Designing a nanobody against a hemerythrin-like protein

An arginine on a helix of the target, a hemerythrin-like domain-containing protein from Opisthokonta, meets several side chains of the starting nanobody at once. All structures and effects here come from computer prediction, and no experiment confirms them.

Target sequence: MSGNNVDVTERVIIDHNDIKQAYEKVKALPDDEAEKWFNQLLWTIARHSAAEELVLYPLLEKTGQIGKELADKSREDHLKTKVALSEMDGKPMSAMQRQKIDVMMQDLLEHIAMEESAGGDLDQLRKAIPRDELVSQGNSFERTKMLVPTHAHPSAPDKPPFETVVGLLTAPIDKLRDLFRSFPDQAEVKSNRDQQ

Starting nanobody: QVQLQESGGGLVQAGGSLRLSCAVSGSTSGILFLDWYRQAPGKQRELVASLNYDGETLYADSVKGRFTITRDNAKNTVYLQMNSLKPEDTAVYYCHATQLITDGHPRLENYWGQGTQVTVSS

A model of the two together, with the target as the first chain:
Amino acid sequence: MSGNNVDVTERVIIDHNDIKQAYEKVKALPDDEAEKWFNQLLWTIARHSAAEELVLYPLLEKTGQIGKELADKSREDHLKTKVALSEMDGKPMSAMQRQKIDVMMQDLLEHIAMEESAGGDLDQLRKAIPRDELVSQGNSFERTKMLVPTHAHPSAPDKPPFETVVGLLTAPIDKLRDLFRSFPDQAEVKSNRDQQ
Amino acid sequence: QVQLQESGGGLVQAGGSLRLSCAVSGSTSGILFLDWYRQAPGKQRELVASLNYDGETLYADSVKGRFTITRDNAKNTVYLQMNSLKPEDTAVYYCHATQLITDGHPRLENYWGQGTQVTVSS
């Protein structure tokens, strides 16, 4: 259930399943169709990863030393994905591109499994954070995904999806607000107006 | 640090109206969401209304068409106008803010007001 009573650990699992399903489409389809599903996969990873970095990992750190170590490891795993994506630079689907995708996904799926495991990120959060807080953080997590530039989504016309996703995932963390402003939509304009 | 202080709660008959206020103060740069939550006795806290930095609003299905969230920038105040109130709207109402912090790892920080009681009599 994706309503406002779903805790953040459940929202994370929903995203992980969406990532797995998109990857299965990439593996199963011919190059031209697989390229579309790879764009969907990248878009899903970008929004999910940003929400984890902004919401989940800071919450995890607040649970103590174990949570901090889990968050640090998870951020390191995200960096591996960012490096892999930077090397794929919008190239068309091919046997070489598929091999690069498979290597990246092997690391990402191991990261996902670690987060979902006993003693992993989600288990630590369930044990340490009250359910009311997990639900409110779930709302924060979903709304944060809506802040990530979505020009890469297949339904958005005239946007270069791969370059947008790579830019978001590889942007310096201290420039995250400036990245949102580099997509001149109503959100950025209203944000500047509201800050005054 | 963002500080939130609610006011305007009270007792009202079913069908009536109330307007809640939330004074927003402190370091308010980077606020992405201003929200109202409510918690009825024995229930989980739920999001009622949300206003993002872009001015877009979101409402729980149970309050759509009856409740309106607005912001007065000159007064640094967020309002919840509650019309056509029902006994099931009885709850403690909480103001909430989400702020993007970029010192160190970028993160969202959450702030809660103390709550204001709304009681709707039949």

That arginine is the target's Arg143. Residues are numbered sequentially along each chain, with no antibody numbering scheme. Each round edits the parent sequence, meaning the best design so far.

1. Q: The binder's Phe33 in CDR1 rests on target Arg143 and Leu147. In CDR2, Ser50 hydrogen-bonds to Arg143 and Asp54 lies against target Lys190. Is my colleague right that F33Y/S50D/D54E binds more poorly? A: Yes, predicted binding is far weaker. The variant finds no reliable placement on the target, and the loss cannot be assigned to any one edit.

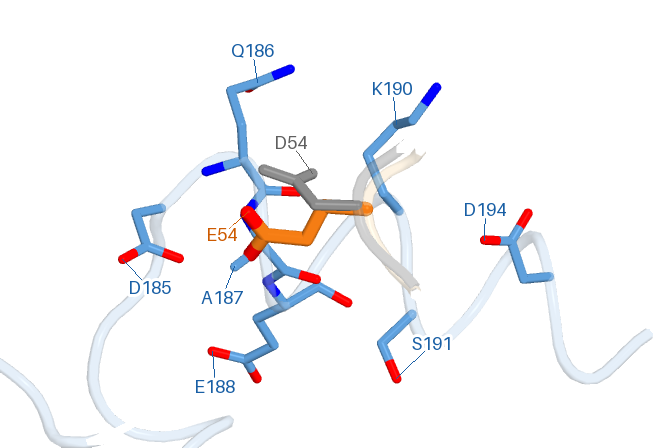
D54E near target Ala187 and Lys190, with the variant laid onto the earlier pose; close-ups show the old side chain in gray, the new in orange and target residues in blue. Only one of the repeated predictions is pictured each time, with dashes for its possible hydrogen bonds; some don't hold up in repeat predictions, and the text doesn't count them.

2. Q: The binder's Asp35 in CDR1 forms a salt bridge with target Arg143. Does binding survive D35L intact? A: No, it is predicted to weaken greatly, and no convincing complex emerges. Leucine is similar in size but uncharged, so it probably leaves the arginine poorly compensated.

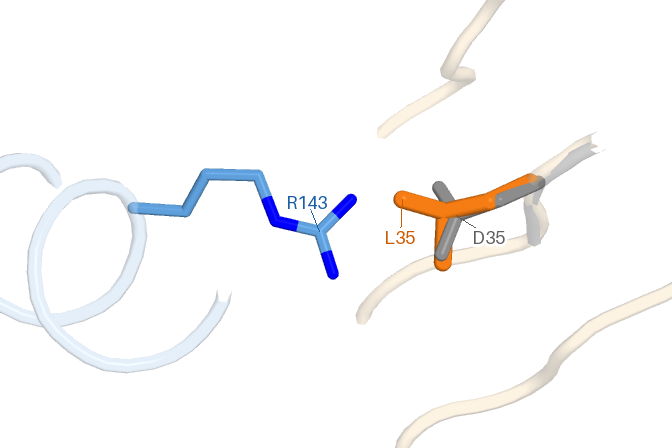
D35L beside target Arg143, overlaid on the earlier pose.

3. Q: The binder's Gly30 in CDR1 has no stable contact, while Phe33 rests on target Arg143 and Leu147. Leu108 in CDR3 makes a backbone hydrogen bond with target Leu54 and packs against Val55 and Thr144. Does the binder do better with G30Y/F33G/L108V? A: Yes, far better in the prediction, and this becomes the parent sequence. The pose shifts. Tyr30 grazes target Pro160, Pro161 and Thr164, Gly33 grazes Arg143, and Val108 keeps the backbone bond while nestling against Leu54 and Val55. The binder's Leu32 and Asn52 now reach Arg143, while its His105 stops packing against target Arg75. Smaller residues may allow a closer fit, but this round cannot separate the edits.

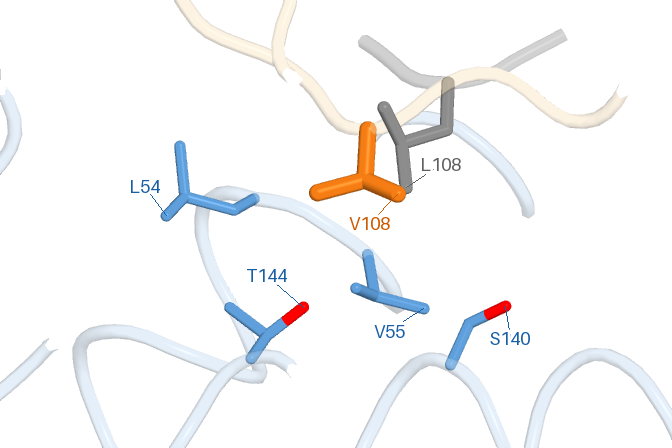
L108V among target Leu54, Val55, Ser140 and Thr144.

4. Q: The binder's Arg107 in CDR3 leans on target Pro58. Does R107T bind more poorly, as my colleague thinks? A: Yes, predicted binding is weaker. Thr107 still meets Pro58, and the binder's Tyr53 and Leu100 gain packing with target Met146 and Val165, respectively. These contacts do not explain the loss.

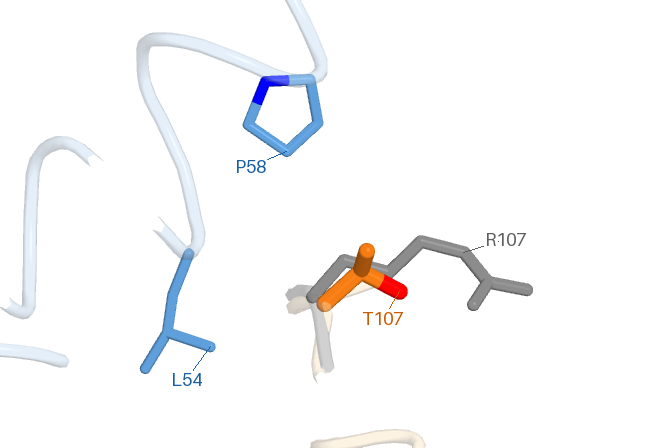
R107T beside target Leu54 and Pro58.

5. Q: In the binder's CDR1, Tyr30 brushes target Pro160, Pro161 and Thr164, and Gly33 brushes Arg143. Glu109 in CDR3 forms a salt bridge with target Lys62. Does binding survive Y30K/G33R/E109K? A: No, it is computed to fall sharply, with no dependable pose. Positive charges facing Arg143 and Lys62 plausibly repel, though no edit is isolated.

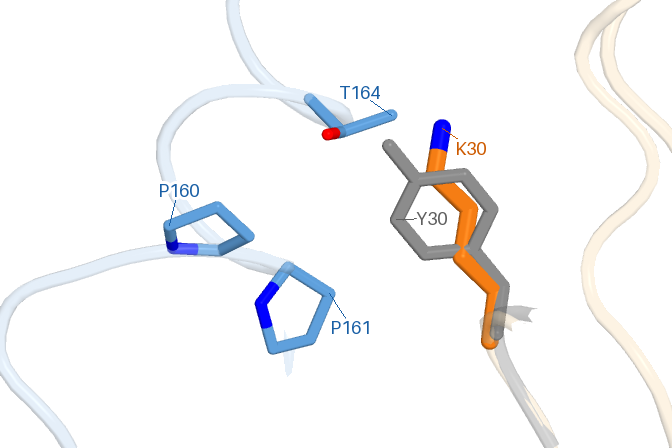
Y30K near target Pro160, Pro161 and Thr164, overlaid on the earlier pose.

6. Q: The binder's Tyr30 skims the target around Pro160, Leu32 in CDR1 lies against target Arg143 and Leu147, and Val108 sits on target Leu54 and Val55. Is binding better with Y30G/L32M/V108L? A: No, it is predicted to be far worse, and the binder has no settled position. Two edits restore starting residues, but any of the three could be responsible.

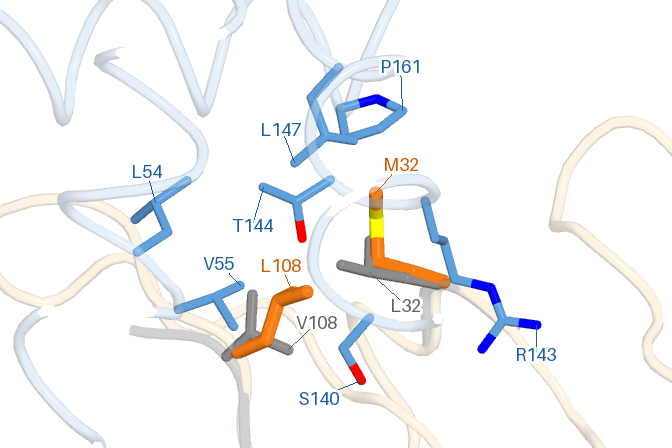
V108L and L32M with target Leu54, Val55, Arg143 and Leu147, overlaid on the earlier pose.

7. Q: The binder's Val108 packs against target Leu54 and Val55, with a backbone hydrogen bond to Leu54. My colleague expects poorer binding from V108D; do you agree? A: Your colleague matches the prediction, which is much poorer and offers no trustworthy pose. Burying a carboxylate against these nonpolar side chains is probably costly.

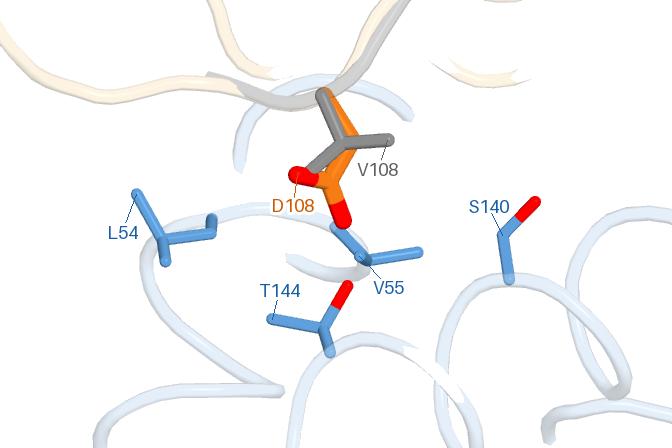
V108D near target Leu54 and Val55, overlaid on the earlier pose.

8. Q: V108L alone returns the starting residue to that spot on target Leu54 and Val55. Does binding come through intact? A: No, predicted binding drops steeply, with no reliable placement. Leucine is accommodated in the starting design, so its greasy character is unlikely to be the problem. The shifted pose may leave room only for the shorter valine.

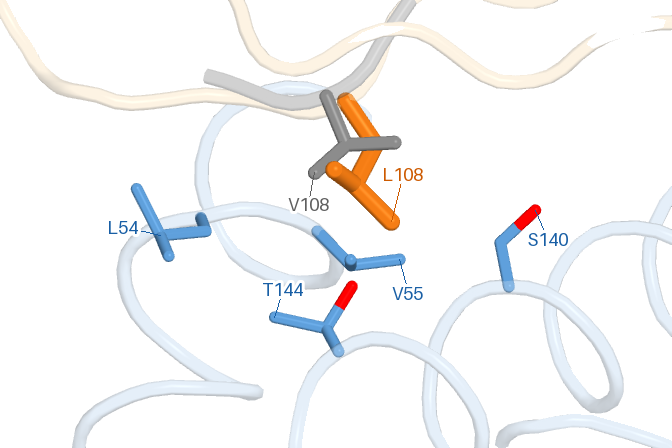
V108L near target Leu54, Val55 and Thr144, overlaid on the earlier pose.

9. Q: In the binder's CDR2, Tyr53 hydrogen-bonds to the backbone of target Met146 and covers Leu147, while Asp54 grazes Met146. Thr98 in CDR3 hydrogen-bonds to target Arg143. Does Y53H/D54Y/T98Y improve binding? A: No, it is modelled as far worse, without a credible pose. Lost hydrogen bonds or crowding by the new rings could each contribute.

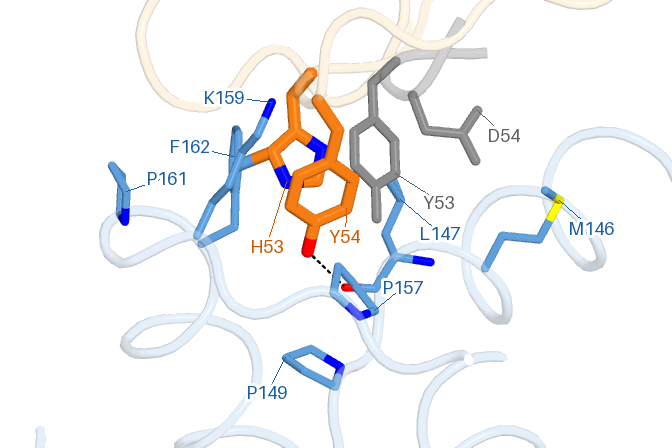
Y53H and D54Y near target Met146, Leu147 and Pro149.

10. Q: The binder's Glu109 pairs with target Lys62. Is it true, as my colleague thinks, that E109Y binds more poorly? A: Yes, far more poorly by prediction. Tyr109 finds no lasting partner, the pose shifts, and the binder's framework Arg45 loses its packing against target Asp132. The salt bridge appears to help hold the binder in place.

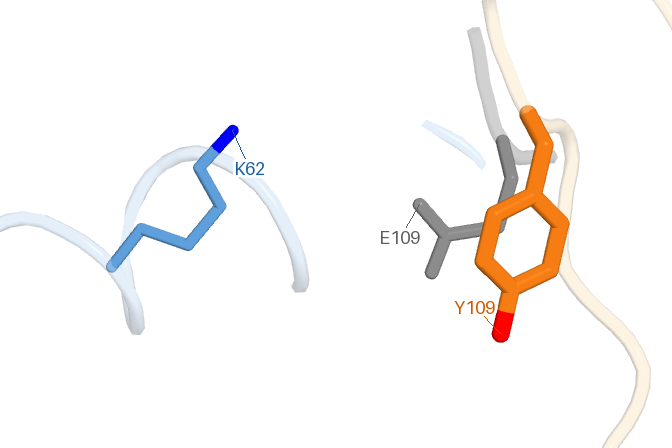
E109Y beside target Lys62.

11. Q: The binder's Leu100 in CDR3 rests against target Leu54. Does binding survive L100W? A: No, it is expected to weaken greatly. The binder adopts a different pose, with Trp100 against target Pro160, Pro161 and Leu179. The large indole probably cannot fit where leucine sits.

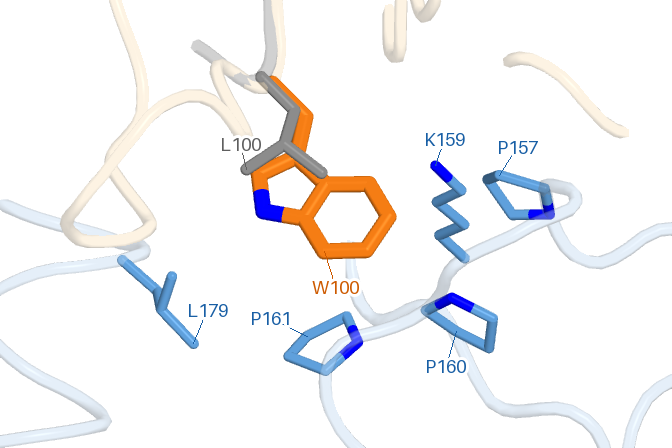
L100W with target Pro160, Pro161 and Leu179, the old binder laid onto the new pose.

12. Q: V108Y puts an aromatic ring where the binder's valine meets target Leu54 and Val55. Does it bind better? A: No, predicted binding is far worse, and no firm pose emerges. Together with the aspartate and leucine results, this suggests that the parent sequence needs something both compact and nonpolar here.

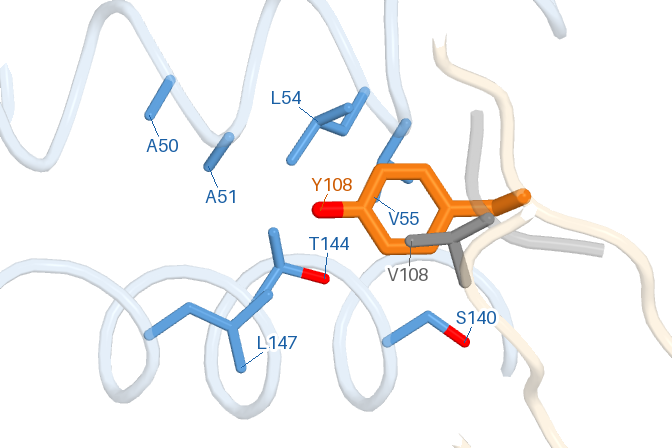
V108Y among target Ala51, Leu54, Val55 and Thr144, overlaid on the earlier pose.

13. Q: The binder's Gly33 only just reaches target Arg143. Would you side with my colleague, who thinks G33T binds more poorly? A: Yes, the computed binding is weaker. The pose shifts, and Thr33 and the binder's Leu58 pack against Arg143. Its framework Gln39 and Leu47 gain hydrogen bonds to target Asp132 and Asn4, respectively. However, its Leu32, Asp35 and Thr98 lose their interactions with Arg143, so even a small side chain seems to displace better partners.

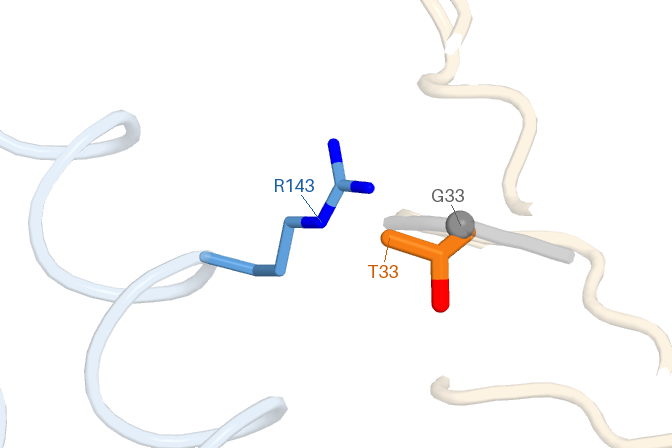
G33T beside target Arg143.

14. Q: The binder's Leu34 in CDR1 makes only glancing contact with target Arg143. Does binding survive L34G intact? A: No, the prediction is far weaker, with no dependable pose. So slight a contact does not explain this. This position usually points into a nanobody's core, so glycine may loosen the support for neighboring Asp35.

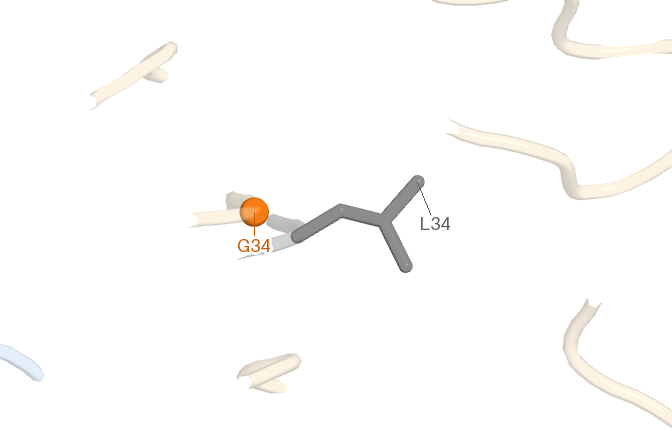
L34G, with no target residue close enough to draw.

15. Q: The binder's Asp103 in CDR3 has no persistent contact with the target. Is binding better with D103E? A: Yes, it is predicted to be better, and this becomes the parent sequence. Glu103 keeps the negative charge on a longer side chain but also has no steady partner, so the contacts leave the gain unexplained.

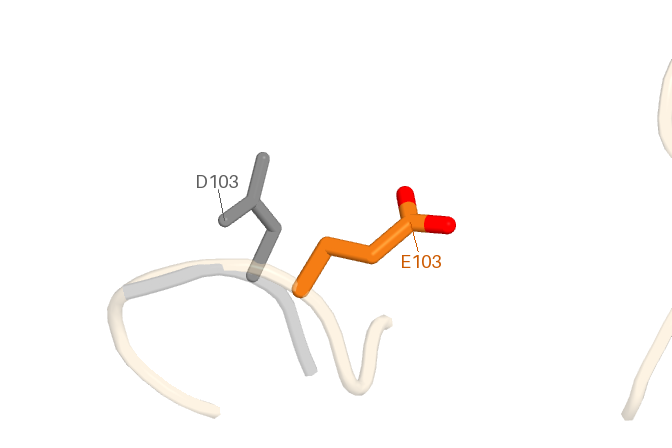
D103E, with no target residue close enough to draw.

16. Q: G33F restores the starting phenylalanine where the binder's glycine skims target Arg143. Is my colleague right to expect poorer binding? A: Yes, it is predicted to be much poorer. Phe33 again covers Arg143 and Leu147, and the binder's Ser50 regains its hydrogen bond to Arg143. But the pose shifts, the binder's Leu32 leaves Arg143, and its framework Tyr37 loses target Ser136 and Asn139. As with threonine, added bulk apparently disturbs the surrounding fit.

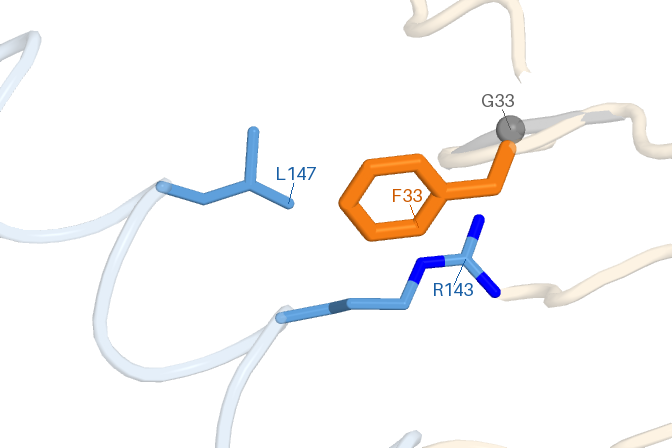
G33F with target Arg143 and Leu147, the old binder laid onto the new pose.

The best design overall carries G30Y/F33G/D103E/L108V. It is predicted to bind far better than the start, with moderate confidence in the modelled interface.

Final nanobody: QVQLQESGGGLVQAGGSLRLSCAVSGSTSYILGLDWYRQAPGKQRELVASLNYDGETLYADSVKGRFTITRDNAKNTVYLQMNSLKPEDTAVYYCHATQLITEGHPRVENYWGQGTQVTVSS

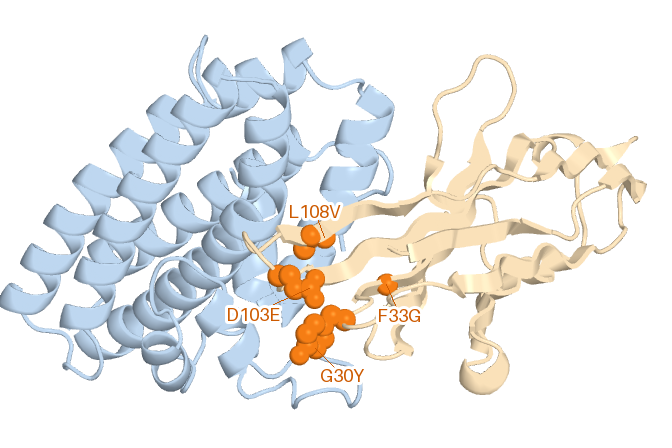
The final complex, with the target pale blue, the binder pale orange and side chains that differ from the start as orange spheres.

The predictions favor a binder that surrounds target Arg143, with an acid at binder position 35, hydrogen-bonding side chains at 52 and 98, and Leu32 alongside. Glycine at 33 appears to leave these partners room, and Leu34 is best kept. Binder Tyr53 covers target Leu147, while framework Tyr37 and Trp112 rest on target Ser136.

In CDR3, they favor Leu100 and a compact Val108 against the target's nonpolar Leu54 and Val55 patch, Arg107 on target Pro58, and an acid at 109 facing target Lys62. Glutamate is preferred to aspartate at 103, for no evident reason. They argue against removing either salt bridge, adding bulk at 33, 100 or 108, and placing a negative charge at 108.